Target, the prophage CP4-57 regulatory protein AlpA: MGAHEIRERLGGVSRQRAYQITSRPDFPPPVANLAQGKIWHAKDVEAWMIAHDRPLTDTRPLPR

Starting nanobody (VHH): QVQLVESGGGLVQAGGSLRLSCAASGSISSISDMGWYRQAPGKERELVAAISMRVDVTYYADSVKGRFTISRDNAKNTVYLQMNSLKPEDTAVYYCAARRAYLSPHYWGQGTQVTVSS

Predicted complex (target, then binder):
């Protein structure tokens, strides 16, 4: 799944917010890095999302 | 507009088993995941188990791995929690939860009491 699909699964968030979340140290690594962007395994992303409560502070700043 | 109805709670002796059910109704086609939370007196609500409605993945808290199994029946829009080898520490109110996306609010059931006696 690419960045667009991830934004939908996160709740229709902005590209900036999706980038912050996908850049967290605990977020699964991409399985491919194509010319048009990173690709994640759908199962890895879904597993990450169901393992995490909806945190009140999930907008906490992340490293660039 | 999602309703979650829980059943299956009760009193059981340590080592026993219970099966919780959570039937979902309403606007359920866009639910991404469902799960079970529990809250014991004086403690914070904690995630126990979760299941994706989109892919074949599950999650279990370390304290229940190997003892609890979450499953779903898509035809009935129902999620189950099979609880085996129950311990007094499992005593809590168990809540079914559903959400449409990672950052969306959960829909909650009413809660069902599980009491495990020694």

The site combines the target's R9 and L10, a helical face from K43 to A51, and the following loop, which carries H52, D53 and R54. The nanobody lays CDR2 along the helix, while CDR3 reaches L10, W48, M49 and the loop. Numbering is sequential along each chain rather than by an antibody scheme. All structures and outcomes here are computed: plausible, but untested by experiment.

## Variant 1

With P105->W, the modelled interface deteriorates. This CDR3 proline only grazes target R54, and with tryptophan the model cannot settle on a binding position. The large ring may not fit, or the loop may need proline's rigidity. The starting design stays.

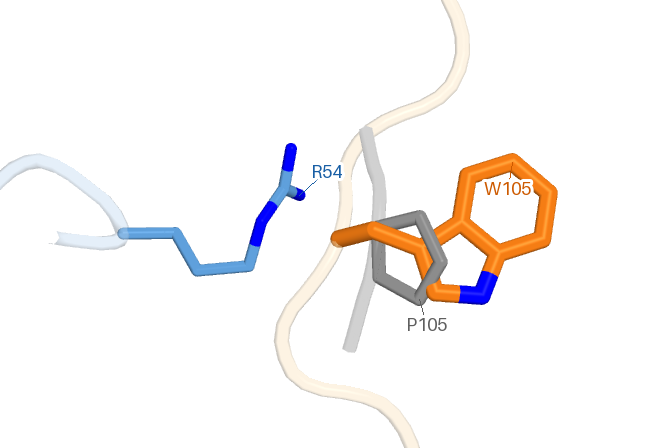
P105->W near target R54, laid onto the earlier design's pose, with the old side chain gray, the new one orange and the target blue. Here and below, any dashes link polar atoms that lie close in one sampled model; the text counts only contacts that most of the models share.

## Variant 2

H106->Q leaves predicted binding about the same. Glutamine keeps this CDR3 position's hydrogen bond to target R54, but leans on P55 instead of R54. The nanobody shifts, bringing its D33, Y37 and L47 into contact with target R54. The rearrangement yields no net gain and is not kept.

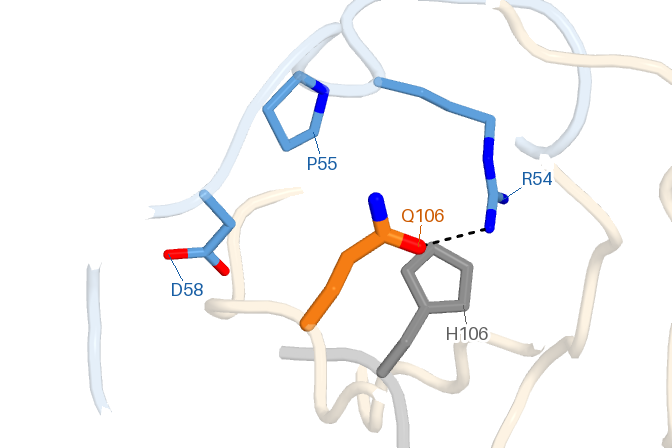
H106->Q with target R54, P55 and D58.

## Variant 3

After S52->A + V57->T, the modelled interface is essentially unchanged. In CDR2, alanine rests on target I50, which serine hardly reached. Threonine, similar to valine in shape, retains target K43, E46 and A47 but loses I50. The effects may cancel, and neither edit is carried forward.

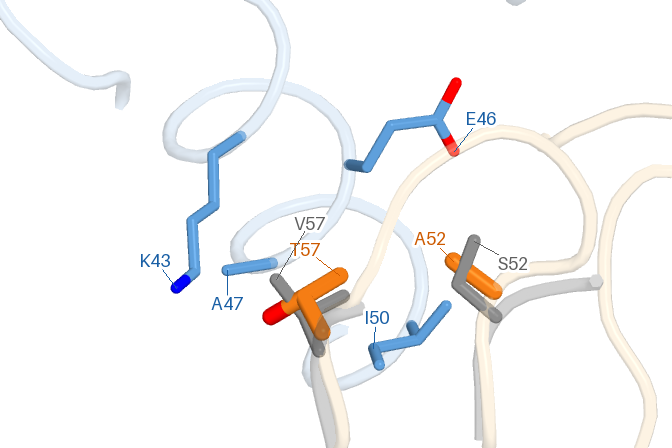
S52->A + V57->T with target K43, E46, A47 and I50.

## Variant 4

V57->I + R99->S + A101->V is predicted to bind more weakly, and has no dependable placement. Serine is probably too short to replace the hydrogen bonds from CDR3's R99 to the backbone of target M49 and H52. The other edits add bulk beside the target helix and near G11, so the cause is unresolved.

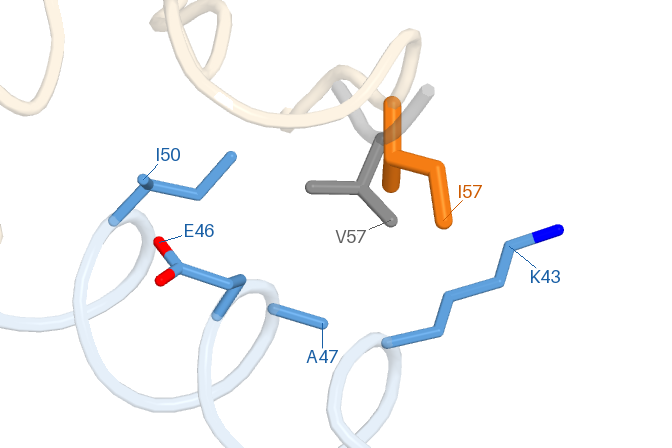
V57->I laid onto the earlier design's pose, with target K43, E46, A47 and I50.

## Variant 5

The modelled interface also deteriorates with S52->D + Y102->F + S104->Y, and its geometry becomes uncertain. Aspartate puts a negative charge near target E46, and tyrosine adds bulk where CDR3 hydrogen-bonds to target R54. Phenylalanine removes the hydroxyl from a ring lying against target L10, W48, M49 and H52. Any of these could matter.

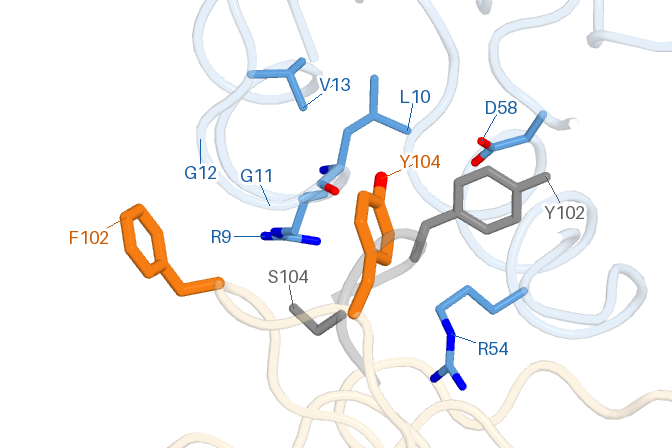
Y102->F + S104->Y laid onto the earlier design's pose, with target R9 to V13, R54 and D58.

## Variant 6

A50->R + Y102->L is predicted to bind much more tightly. Alanine in CDR2 simply touched target I50. Arginine keeps that contact, hydrogen-bonds to the backbone of target I50 and H52, and forms a salt bridge with D53. A positive side chain suits the end of a helix, where backbone carbonyls are exposed.

Leucine preserves tyrosine's backbone hydrogen bond to target R9 and its contacts with L10, W48, M49 and H52, and also reaches D53. The edits' shares cannot be separated, and both enter the best design so far.

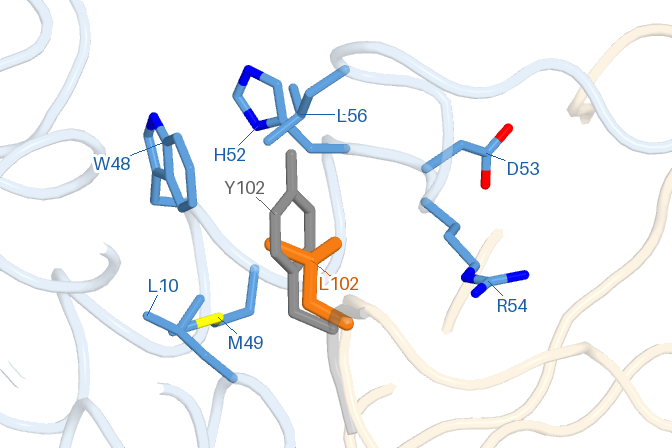
Y102->L with target L10, W48, M49 and H52 to R54.

## Variant 7

V57->M + L102->I makes the modelled interface deteriorate. Methionine loses target I50. Isoleucine still meets the patch around target W48, but the backbone hydrogen bond to R9 disappears, perhaps because branching close to the main chain moves the loop. The salt bridge from binder R99 to target D53 also goes.

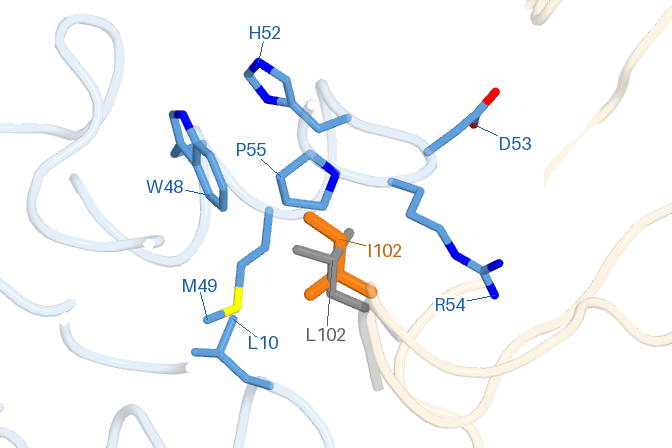
L102->I with target L10, W48, M49 and H52 to P55.

## Variant 8

With D33->S + R50->A, predicted binding is much weaker and no reliable complex emerges. Alanine cannot supply arginine's backbone hydrogen bonds or its salt bridge to target D53. That supports a role for binder R50, although CDR1's D33, which lay against target I50, changes too.

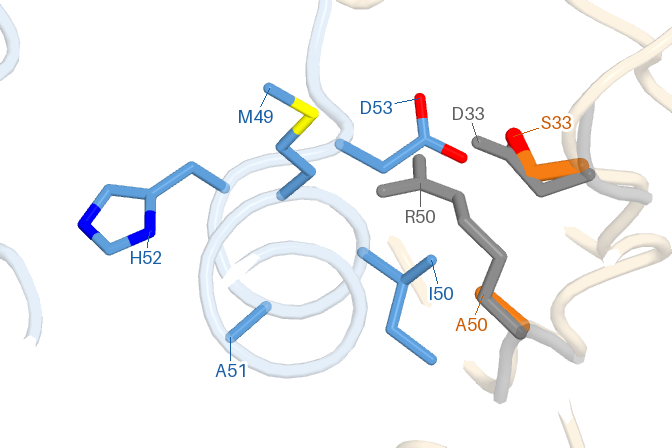
D33->S + R50->A with target M49 to D53.

## Variant 9

A101->L on its own is predicted to bind more weakly. Alanine only skims target E8 to G11, whereas leucine presses against R9 and G11. More contact does not help here, possibly because the bulk disturbs the neighbouring backbone hydrogen bonds between CDR3 and the target.

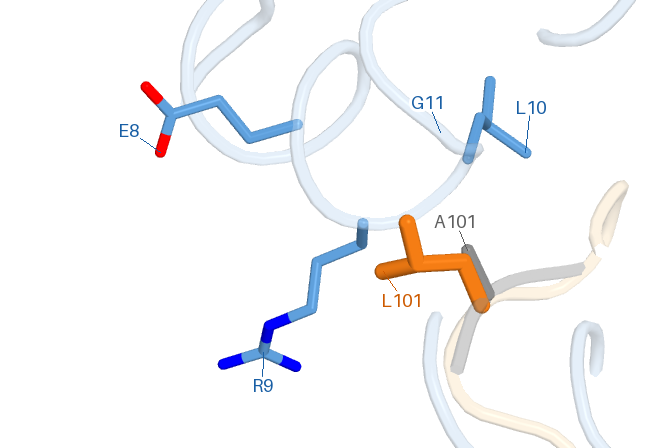
A101->L with target E8 to G11.

## Variant 10

The modelled interface deteriorates with D33->Q + V57->L. Glutamine maintains the contact with target I50, but leucine loses both K43 and I50, suggesting a poorer fit to the helix than valine's. Binder R54 gains a salt bridge to target E46, while binder L102 loses its backbone hydrogen bond to R9.

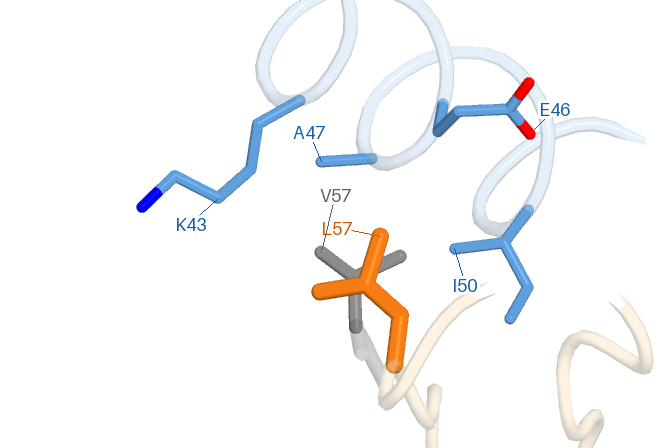
V57->L with target K43, E46, A47 and I50.

## Variant 11

V57->Y + R99->I is predicted to bind far more weakly, with no trustworthy pose. Tyrosine puts a large ring where valine sat against the helix. Isoleucine cannot make arginine's hydrogen bonds to the backbone of target M49 and H52, or its salt bridge to D53. Either change could be costly.

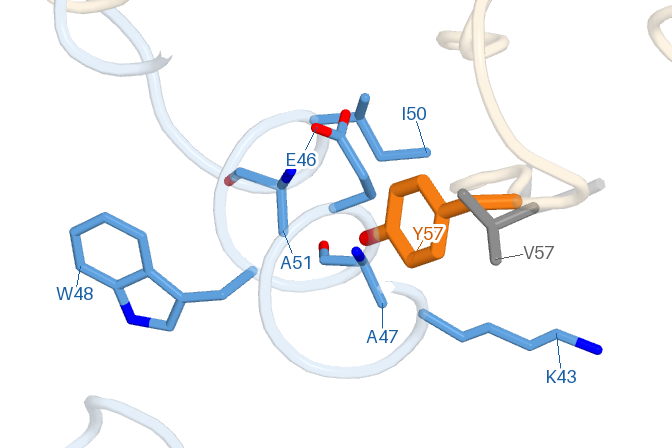
V57->Y laid onto the earlier design's pose, with target K43, E46 to W48, I50 and A51.

## Variant 12

Under D33->W + P105->Y, the modelled interface deteriorates sharply and the nanobody's position is unresolved. Both edits introduce large aromatic rings, one beside target I50 and the other near target R54. Crowding is plausible, and proline's removal again accompanies a setback.

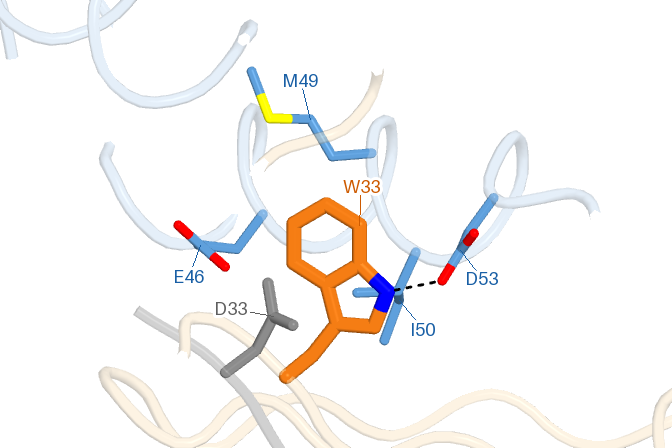
D33->W with target E46, M49, I50 and D53.

## Variant 13

A101->S + L102->Y is predicted to bind much more weakly. Serine, like alanine, only brushes the target. Tyrosine retains target L10, W48, M49 and H52, but the D53 contact and the backbone hydrogen bond to R9 are lost. Tyrosine made that bond in the starting design, so the ring alone does not explain its loss.

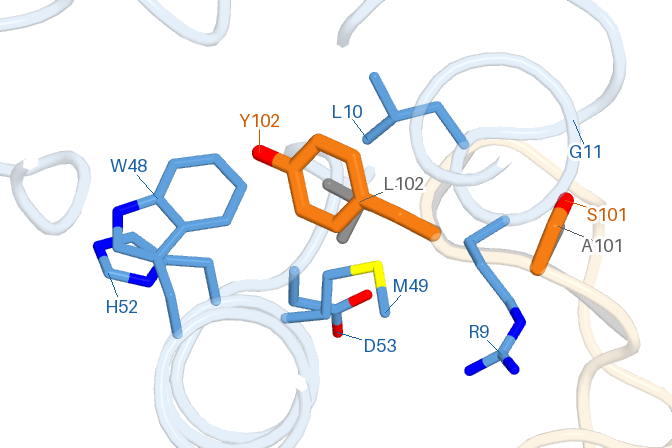
A101->S + L102->Y with target R9 to G11, W48, M49, H52 and D53.

## Variant 14

With S32->A, the modelled interface improves. This CDR1 serine had no consistent contact, whereas alanine sits against target R9, perhaps because a methyl group suits the hydrocarbon part of arginine. Binder P105 also picks up target P63. This becomes the best design so far.

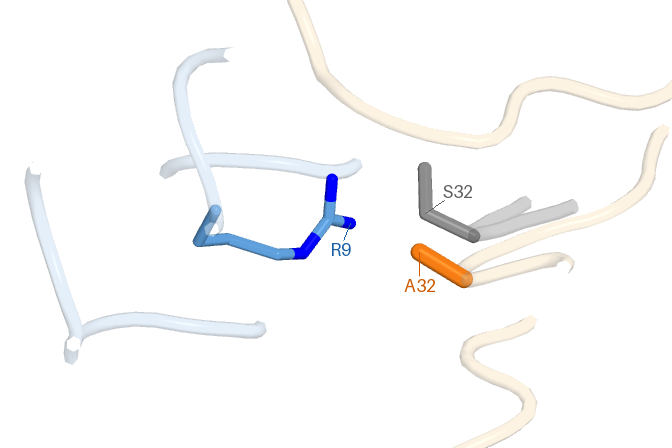
S32->A with target R9.

## Variant 15

R54->K + R100->L + A101->G is predicted to bind more tightly. Lysine in CDR2 keeps the contacts with target R9 and E46, without arginine's close approach to the like charge of R9. Position 100 has no lasting target contact before or after, and glycine still only skims target R9 to G11.

Binder Y37 gains target L56, while binder L103 and P105 lose packing against L10 and P63, respectively. Reduced repulsion or a freer CDR3 backbone might explain the gain, but no edit is isolated. All three join the best design so far.

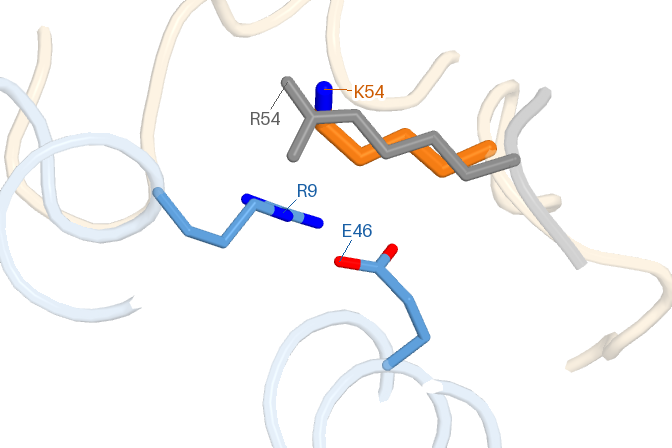
R54->K with target R9 and E46.

## Variant 16

For V57->P + G101->I, the modelled interface deteriorates greatly and no convincing pose remains. Proline may distort CDR2 where valine meets target K43, E46 and I50. Isoleucine adds bulk near target G11, at the position where leucine was already unfavorable.

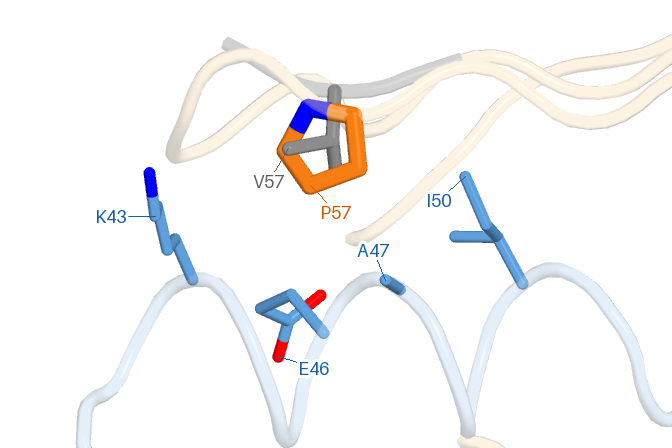
V57->P with target K43, E46, A47 and I50.

## Variant 17

I51->L + H106->K is predicted to bind far more weakly. Binder H106 by now hydrogen-bonds to target D53, but lysine finds no stable partner despite its complementary charge. Leucine loses a marginal contact with target I50. Binder L103 gains contacts, yet binder L102 loses its backbone hydrogen bond to target R9, suggesting that CDR3 has moved.

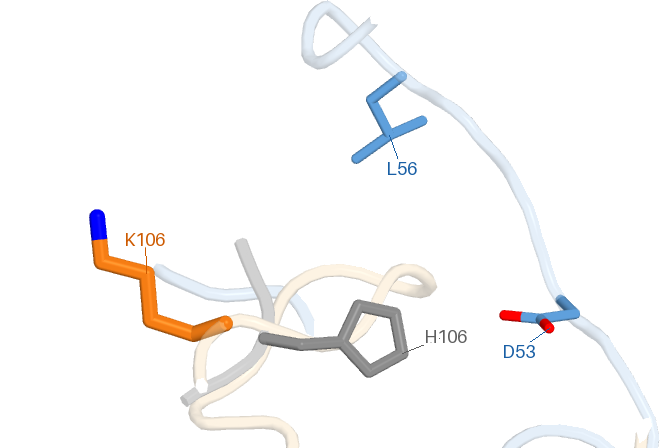
H106->K with target D53 and L56.

## Variant 18

Y59->E + L102->E makes the modelled interface deteriorate severely, leaving the pose in doubt. CDR2's tyrosine covered target I50 and A51, and leucine covered L10, W48, M49 and H52. Burying negative charges against these largely nonpolar surfaces is probably costly.

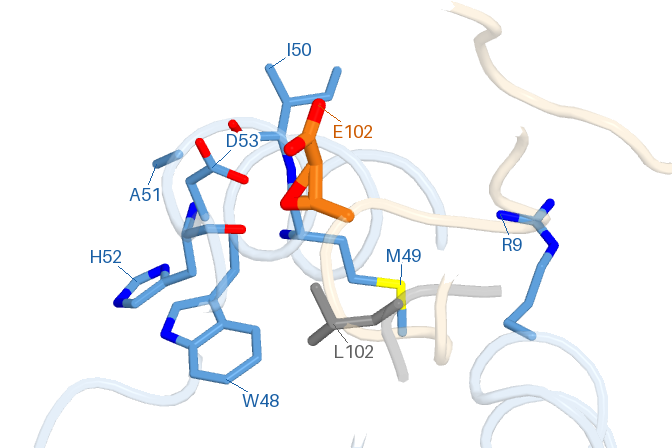
L102->E with target R9 and W48 to D53.

## Variant 19

With K54->S + V55->T + G101->S, predicted binding is much weaker, and the model cannot place the nanobody reliably. Serine is likely too short to span target R9 and E46 as lysine did, and threonine makes another contact with E46 more polar. Position 101 regains a side chain near target G11. Their individual effects are unknown.

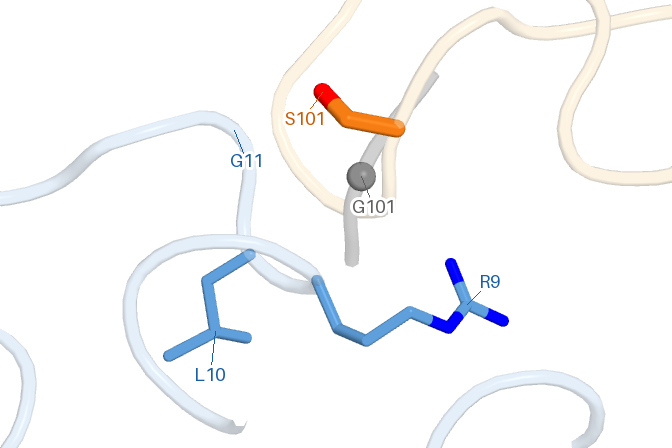
G101->S with target R9, L10 and G11.

## The resulting design

The best design overall is variant 15: QVQLVESGGGLVQAGGSLRLSCAASGSISSIADMGWYRQAPGKERELVARISMKVDVTYYADSVKGRFTISRDNAKNTVYLQMNSLKPEDTAVYYCAARLGLLSPHYWGQGTQVTVSS

It carries S32->A + A50->R + R54->K + R100->L + A101->G + Y102->L. It is predicted to bind much more tightly than the starting nanobody, and the model is confident of its interface.

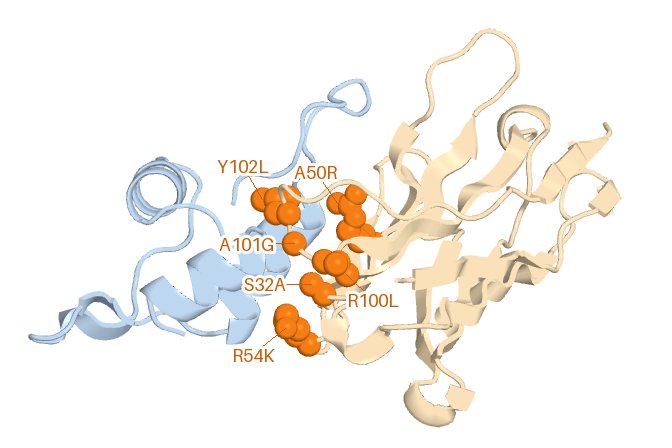
The whole final complex, target pale blue and binder pale orange, with side chains that differ from the start as orange spheres.

## What this target wants

The predictions favor long, positive hydrogen-bond donors at the end of the target helix. Binder R50 and R99 bond to the backbone there and form salt bridges with target D53, which also accepts hydrogen bonds from binder Y37 and H106.

They favor leucine at binder position 102, against target L10, W48, M49 and H52, with backbone hydrogen bonds from binder L102 and L103 to target R9 and L10. Several variants with weaker predicted binding lose the bond to R9. Along the helix, compact V57 and aromatic Y59 on the binder cover target I50. Beside target R9, the favored design has a small nonpolar A32, an acidic D33 forming a salt bridge, and K54 reaching across to target E46.

The clearest changes to avoid are leucine at binder position 101, where alanine or glycine is favored, and tryptophan in place of P105. Larger residues at 57, loss of arginine at 50 or 99, and acidic residues at 59 or 102 also look unfavorable, though that evidence comes only from combined edits.